# Nanobody variants against S-adenosylmethionine decarboxylase proenzyme

The target is S-adenosylmethionine decarboxylase proenzyme from Cyanophyceae.

Target sequence: MEQSLFSLHPNPGWATKESATDLSSDATTRSATDTSATDMVGKHCILELYDCDPSKLDDETFLRHTITTAAQRAGATLLNLITHRFEPQGVTGLALLAESHISIHTWPENGYAAVDVFTCGDHTMPEKACEVLCEDLGAGRHALRSFLRETPAALGTTERMPAVPIAA

Starting nanobody, numbered sequentially along the chain: EVQLVESGGGLVQPGGSLRLSCAASGFPDDLRVMSWVRQAPGKGLEWVATIEKYGNKTDYVDSVKGRFTISRDNAKKSLYLQMNSLRAEDTAVYYCARMDLFTGEIEYRGQGTLVTVSS

Here is the predicted structure of the unmutated complex.
């Protein structure tokens, strides 16, 4: 069965795939003997957007709209959105979600945006928020890193604290 | 229901031209980043070209640069591939596709249209 009919995909010049897809998102459903669902409280995505459209990066109204869309596509509930446009340019946006947050900071002069998306709950897909922002801002390249956020009880219970947790 | 329908393939001599079209329907939102991919006889799937959401940025596999042009008409929800200076190695089934931007896996594709470049 050909799982990846596109296994040799090139990175398009306008969008670079340096993302390591978070492997643990499919592990959020654990056995009933786990204290489990509370071991992992959420997924955090750190996204760099490069070569974006400078006019969109400086457009506060557009950013409010695309952040709202990103929250919806992530399966999250937007509770409040604060934005500020700086002089001479650049916008910061902070979205409070029922499931945590989305933040974005833009540098139109460099075509750059720094994004973080943190969501909890099995129903959320924070990578979809990242995808919306990447596409709506016209990013030419991106870098995405994802990791899980875990409670201290999970770490103390198992004592599985190798500094090299997953590659093993 | 999402559908992508390719058309415009056929038999053409080396050095000839074809224009492929893709009609999209059933997408709940705007079309996003769209691509053309192809599969030559007995080969795996190969990426050919991608166009960003607004039509302002494009990229191509090296073997078609300067010969192929991807374009889109968002009002008509259509995607195009103009193929010039065709070569025998361009013979393939061509698919219009939407790919997951971060993994490169195909989310949707059509049934394809066959392009045969032969004397």
């Amino acid at each position: 069965m050909e799982q990846s009919l596109f296994s040799l995909h090139p990175n398009p010049g306008w969008a670079t795939k340096e993302s390591a897809t978070d492997l643990s998102s499919d592990a959020t459903t654990r056995s009933a003997t786990d204290t489990s669902a509370t071991d992992m409280v959420g997924k955090h995505c750190i996204l760099e957007l490069y070569d974006c459209d400078p006019s969109k990066l400086d457009d506060e109204t557009f950013l409010r709209h695309t952040i709202t869309t990103a929250a919806q596509r992530a399966g999250a509930t937007l509770l409040n959105l604060i934005t500020h446009r700086f002089e001479p340019q650049g916008v910061t946006g902070l979205a409070l979600l029922a499931e945590s947050h989305i933040s974005i900071h833009t540098w139109p002069e460099n075509g750059y945006a720094a994004v973080d998306v943190f969501t909890c709950g099995d129903h959320t897909m924070p990578e979809k928020a990242c995808e919306v922002l990447c596409e709506d801002l016209g990013a030419g390249r991106h870098a995405l890193r994802s990791f899980l956020r875990e409670t201290p009880a999970a770490l103390g219970t198992t004592e599985r604290m190798p500094a090299v947790p997953i590659a093993a | 229901e999402v559908q992508l329908v390719e058309s415009g393939g056929g038999l053409v001599q080396p050095g000839g031209s074809l224009r492929l079209s893709c009609a999209a329907s059933g997408f709940p939102d705007d079309l996003r980043v769209m691509s053309w991919v192809r599969q030559a006889p007995g080969k795996g799937l190969e990426w050919v070209a991608t166009i960003e959401k607004y039509g302002n940025k494009t990229d191509y596999v090296d073997s078609v640069k300067g010969r192929f042009t991807i374009s889109r008409d968002n009002a008509k929800k259509s995607l195009y591939l103009q193929m010039n200076s065709l070569r025998a190695e361009d013979t393939a089934v061509y698919y219009c596709a939407r790919m997951d931007l971060f993994t490169g896996e195909i989310e949707y594709r059509g049934q394809g249209t066959l392009v045969t470049v032969s004397s």

All structures and binding effects described here are computed, not measured.

## E52V+K57L

This pair of CDR2 edits is predicted to weaken binding greatly. In the starting design, our first incumbent, both residues lie against target W14, and K57 hydrogen bonds to the backbone of target G138. The mutant cannot be placed reliably on the target. Losing polar groups may matter, but the edits' effects cannot be separated.

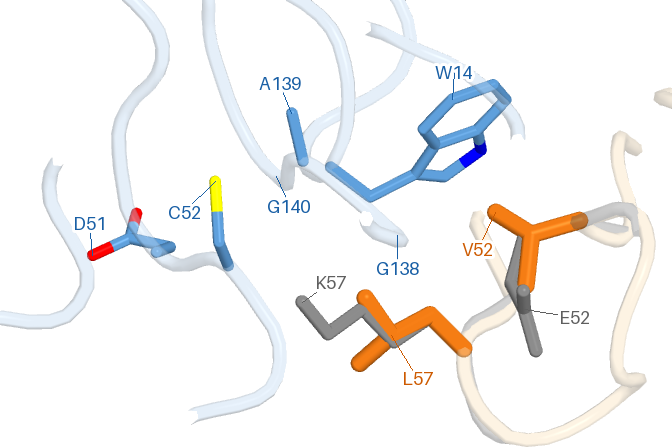
E52V+K57L laid onto the earlier pose near target W14, D51 and G138, with old side chains gray, new ones orange and target residues blue. Only one of the repeated predictions is pictured each time, with dashes for its possible hydrogen bonds; only those that persist from model to model count as bonds in the text.

## E52N

The predicted effect of E52N is positive, and this mutant becomes the incumbent. Whereas E52 rests on target W14, N52 only grazes target G138. The binder shifts, and its F102 reaches target L47. The benefit may come from this reseating more than from any contact of the asparagine itself.

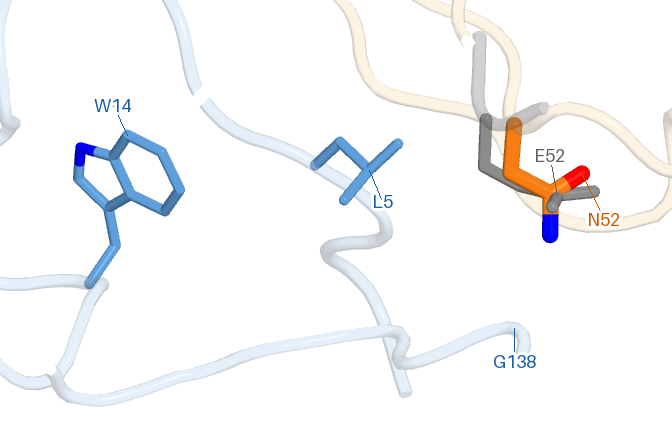
E52N with target L5, W14 and G138.

## D59S+M99L

Together, D59S in CDR2 and M99L in CDR3 are predicted to strengthen binding, and both are carried forward. Binder position 59 has no consistent partner in either the incumbent or the mutant, while position 99 just brushes target E131 in both. The pose moves, but these contacts neither explain the gain nor single out an edit.

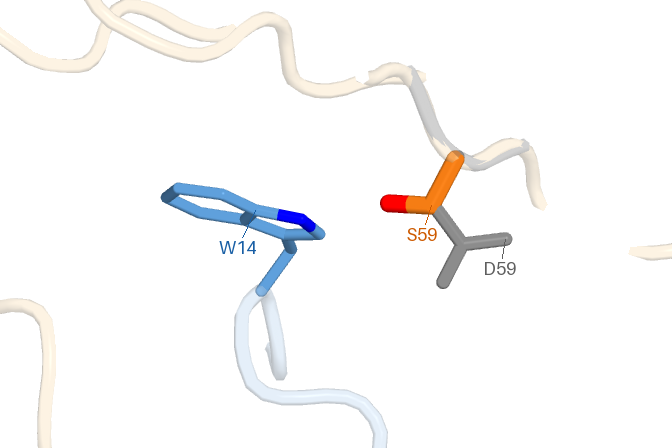
D59S near target W14, with the old binder laid onto the new pose.

## K53L+G104N

K53L+G104N has a strongly negative predicted effect. In CDR2, K53 leans on target E135 and forms a salt bridge with target D136; leucine hardly reaches either. In CDR3, N104 gains contact with target P10 and W14, and the shifted binder adds further packing there. A plausible reading is that this packing cannot repay the lost charge pair, although neither edit is tested alone.

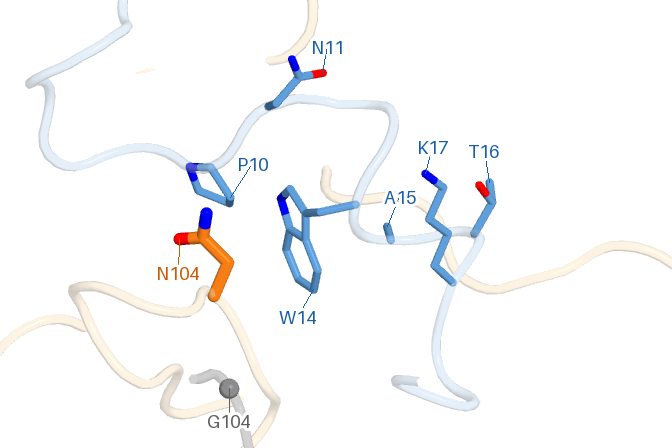
G104N beside target P10 and W14.

## R32Y

R32Y, in CDR1, is predicted to weaken binding. Tyrosine preserves the packing against target helix residues V132 and E135, but gives up arginine's salt bridges to E135 and D136. Positive charge seems useful beside this acidic patch, even with target R73 nearby. New backbone hydrogen bonds from binder V33 and K53 to target E135 apparently do not compensate.

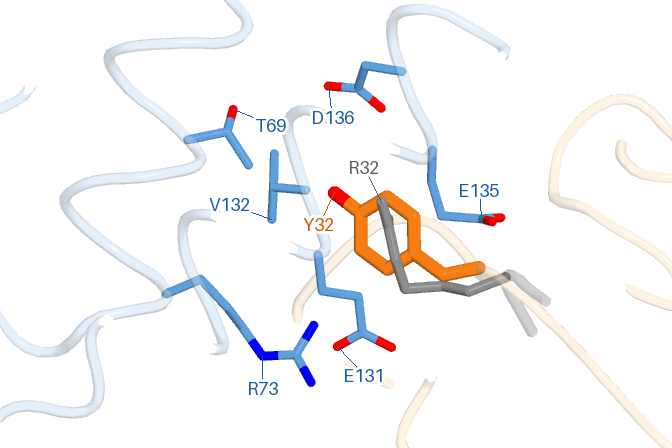
R32Y among target R73, V132, E135 and D136.

## Y54I+F102T

Predicted binding falls sharply with Y54I+F102T. In the incumbent, Y54 of CDR2 contacts target K56 and D136 and hydrogen bonds to the latter's backbone. F102 of CDR3 nestles among target L47, C130, E131, H142 and L144, where helix meets strands. With both rings replaced, no dependable pose emerges, and each edit's share is unclear.

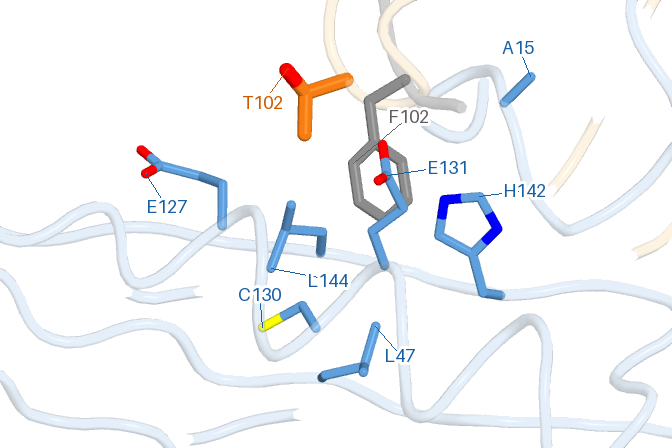
F102T with target L47, C130, H142 and L144.

## F102L

F102L alone is predicted to weaken binding severely. The modelling finds no convincing placement for this mutant. Leucine is hydrophobic but smaller than phenylalanine and lacks its flat ring, so the patch around target L47 and L144 appears to demand shape as well as nonpolar character.

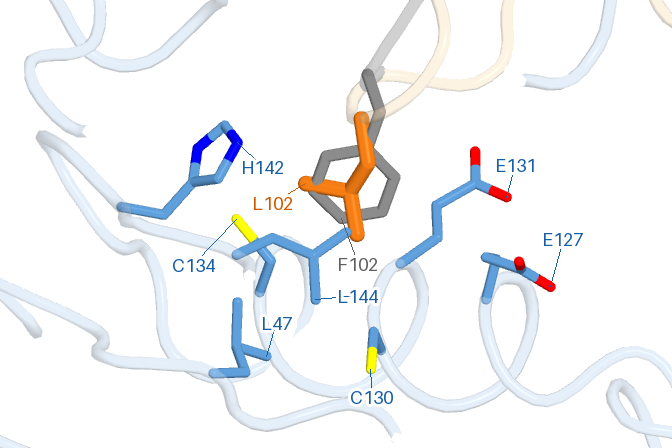
F102L with target L47, C130, C134, H142 and L144.

## R32M

For R32M, the predicted effect is negative. Like tyrosine, methionine stays against target V132 and E135 but cannot form the salt bridges to E135 and D136. The mutant trails even though binder R98 now pairs with target E131. That both neutral replacements lose ground suggests arginine's charge contributes in this incumbent.

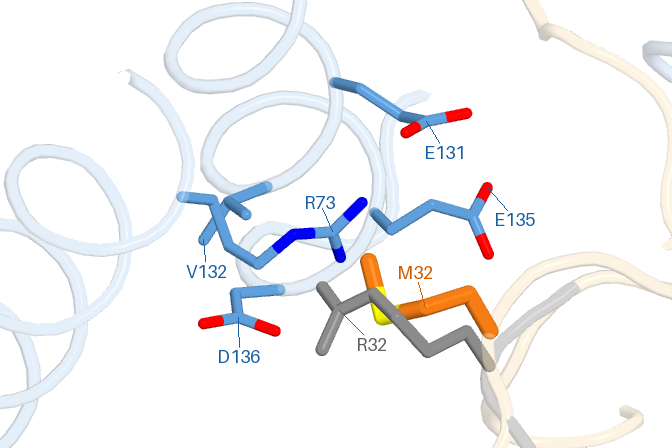
R32M near target R73, V132, E135 and D136.

## D29P

D29P leaves predicted binding about the same, so the incumbent stays. This CDR1 edit removes a salt bridge to target R73. In the shifted pose, binder R98 pairs with target E131 and the backbone of binder V33 hydrogen bonds to target E135. Either such gains offset the loss, or the original bridge is worth little.

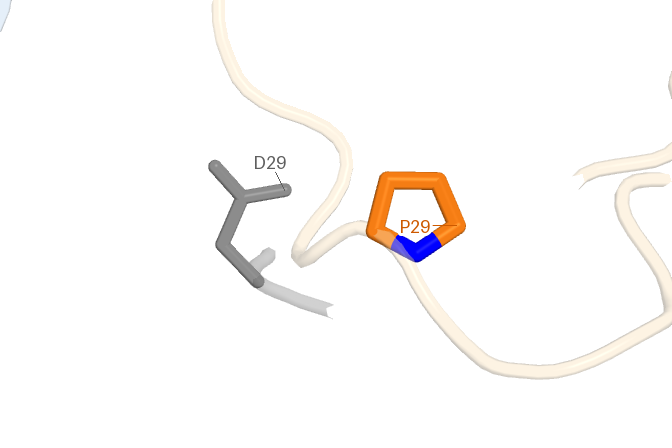
D29P, with the old binder laid onto the new pose.

## V33S

V33S is predicted to strengthen binding and joins the incumbent. At this CDR1 position, valine simply rests against target E135, whereas serine hydrogen bonds to it through both backbone and side chain. A small hydroxyl donor probably suits the carboxylate better than a nonpolar branch does. The gain comes despite binder R32 losing its salt bridge to the same glutamate; it may help that binder D100 no longer sits near the like charge of target E131.

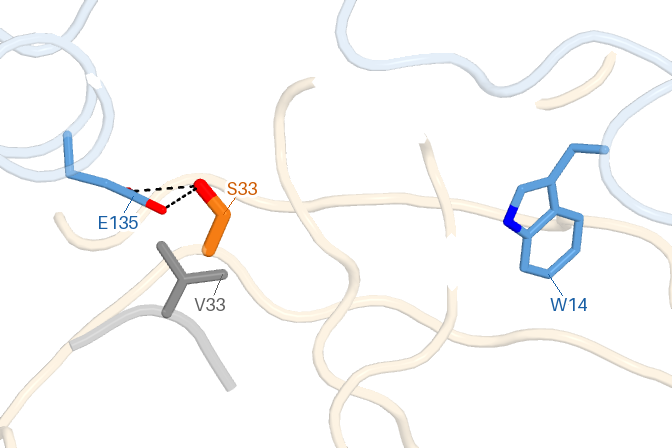
V33S with target W14 and E135.

## F102H

The predicted effect of F102H is strongly negative. Phenylalanine's seat against target L47, C130 and L144 gives way to an uncertain pose. Histidine is aromatic but smaller and more polar. Taken with the leucine and threonine mutants, this suggests the site needs a ring that is both large and hydrophobic.

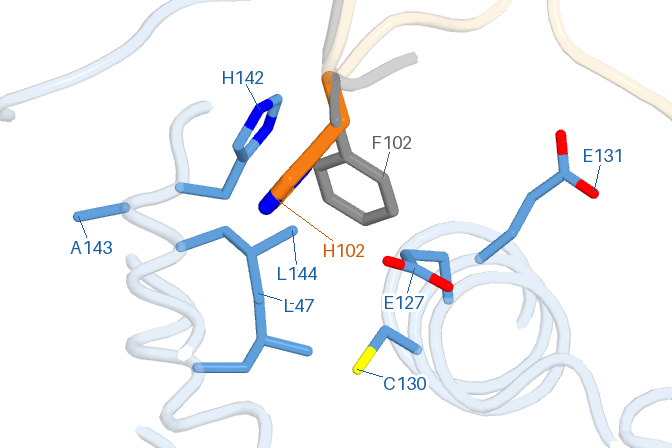
F102H laid onto the earlier pose beside target L47, C130, H142 and L144.

## K57I

K57I is predicted to weaken binding substantially. Binder K57 hydrogen bonds to the backbones of target loop residues D51 and G138 and lies along G140. Isoleucine merely skims target G138, A139 and G140. The likely cost is the loss of a long side chain whose amino group can donate to backbone carbonyls.

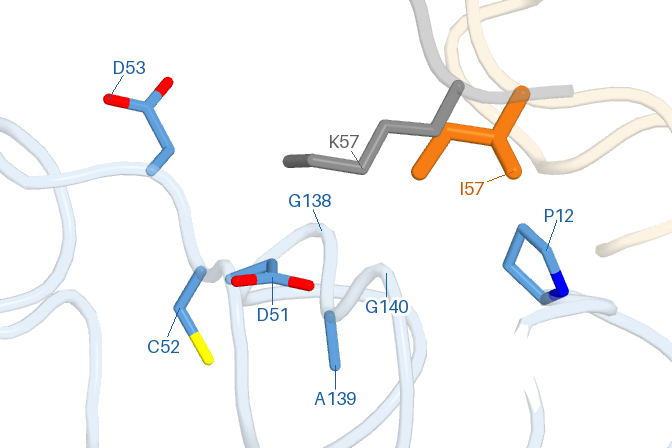
K57I facing target D51, G138, A139 and G140.

## S59L+I106Y

The combination S59L+I106Y has a negative predicted effect. Binder position 59 still finds no lasting partner, and Y106 in CDR3 makes only glancing contact with target F6. The pose shifts, pairing binder R32 with target E131. These contacts do not account for the decline.

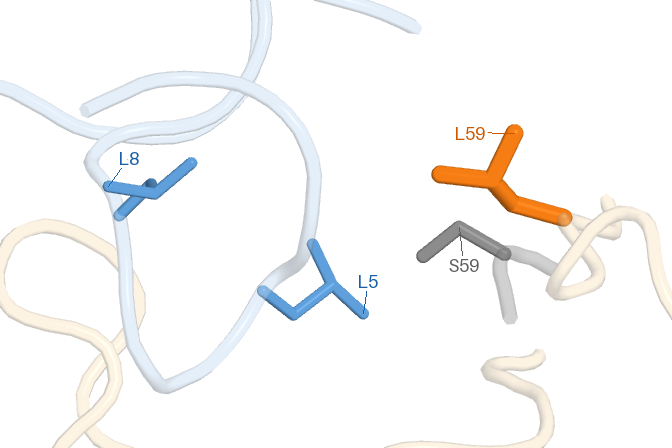
S59L near target L5 and L8.

## S33R+Y54R

S33R+Y54R is expected to weaken binding greatly. R33 keeps the backbone hydrogen bond to target E135 but loses serine's side-chain bond. R54 abandons tyrosine's contacts with target K56, D136 and G138. As the binder moves, its K53 loses the bridge to target D136 and its K57 the bond to target D51. Adding positive charge near an acidic surface seems insufficient without the right fit, though the blame cannot be divided between the edits.

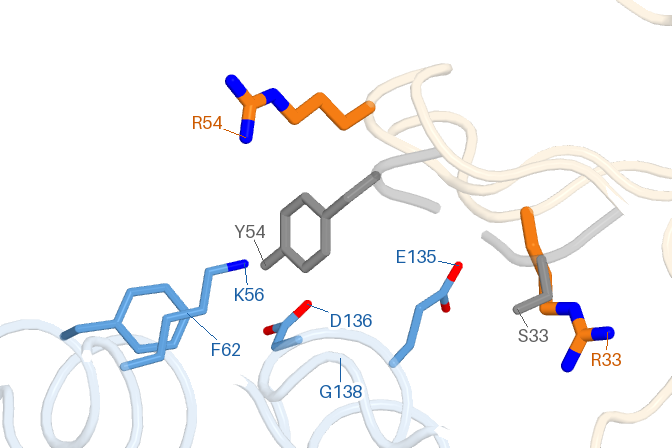
S33R+Y54R with target K56, E135, D136 and G138.

## S33E

With S33E, the predicted effect is large and negative. The backbone hydrogen bond to target E135 survives, but a carboxylate now sits near that glutamate in place of the hydroxyl donor. Repulsion and the lost side-chain bond probably outweigh binder R32's regained salt bridge to it.

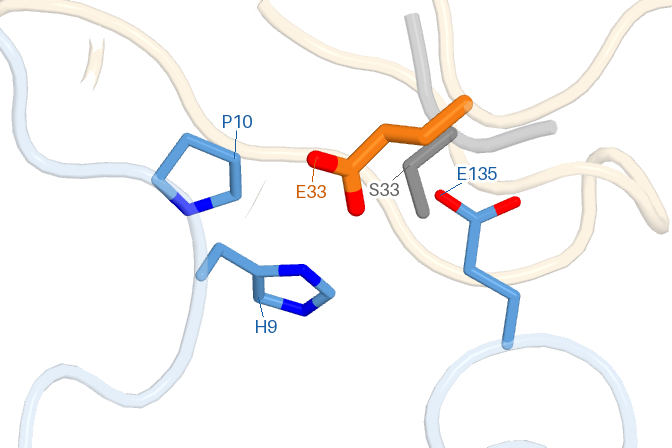
S33E beside target H9, P10 and E135.

## G104L

G104L is predicted to be roughly neutral and is not kept. Leucine settles against target P10, which glycine only brushes, and binder R32 gains packing and a salt bridge with target E131. More contact does not necessarily mean stronger predicted binding.

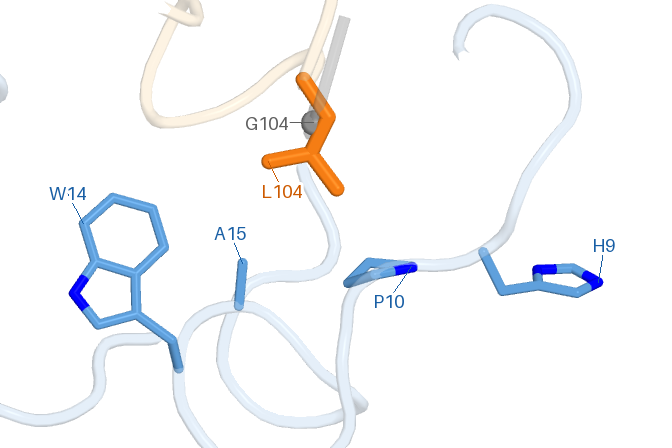
G104L with target H9, P10, W14 and A15.

## S33P

S33P weakens predicted binding drastically, leaving no trustworthy pose. Proline has neither a hydroxyl nor a backbone NH, so it presumably cannot reproduce serine's hydrogen bonds to target E135. Its ring may also distort CDR1.

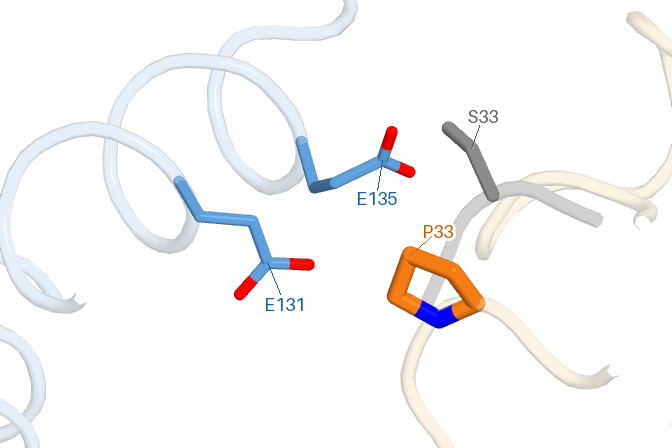
S33P near target E131 and E135.

## K57E

The charge reversal K57E has a strongly negative predicted effect. Glutamate still lies against target G140, but the hydrogen bonds to the backbones of target D51 and G138 disappear. Isoleucine loses the same bonds, which supports the inference that this position needs a donor and that packing alone is insufficient.

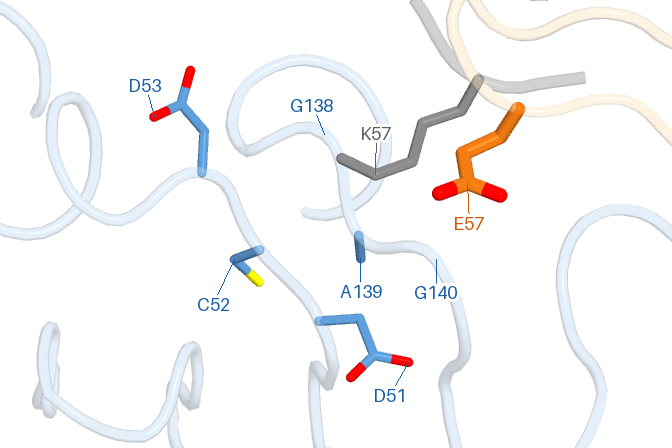
K57E facing target D51, G138 and G140.

## E52N+D59S+M99L+V33S

The best design of the series carries these edits. It is predicted to bind far more strongly than the start, with a confidently modelled interface.

Final sequence: EVQLVESGGGLVQPGGSLRLSCAASGFPDDLRSMSWVRQAPGKGLEWVATINKYGNKTSYVDSVKGRFTISRDNAKKSLYLQMNSLRAEDTAVYYCARLDLFTGEIEYRGQGTLVTVSS

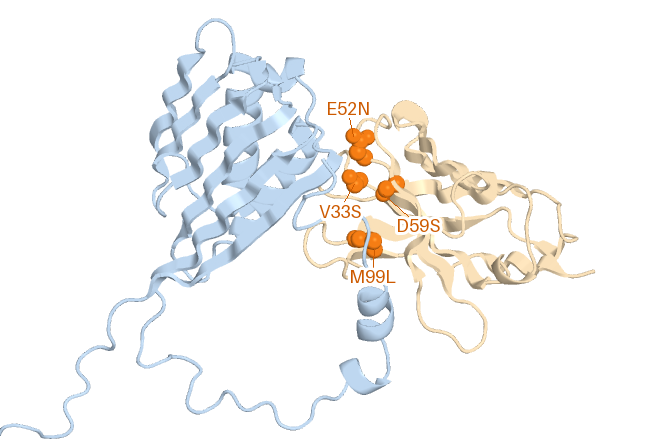
The whole final complex, with the target pale blue, the binder pale orange and side chains that differ from the start as orange spheres.

## What this target wants from a binder

The predictions favor a large hydrophobic ring at binder position 102, seated against target L47, C130, H142 and L144. Neither leucine nor histidine substitutes for phenylalanine.

Around the acidic target residues E135 and D136, they favor well-placed polar groups: a small donor at binder position 33 and, at 57, a lysine that reaches the neighboring loop backbones. Binder K53 and Y54 also look worth preserving, though the evidence comes only from paired edits. Arginine is preferred to the neutral residues tried at 32, although its salt bridges are absent from the final model. Asparagine is favored over glutamate at 52, and S59 and L99 are supported only as a pair.

The predictions argue against glutamate or proline at binder position 33, nonpolar or acidic residues at 57, and smaller or more polar residues at 102. Extra packing from position 104 onto the target loop around P10 brings no clear predicted benefit.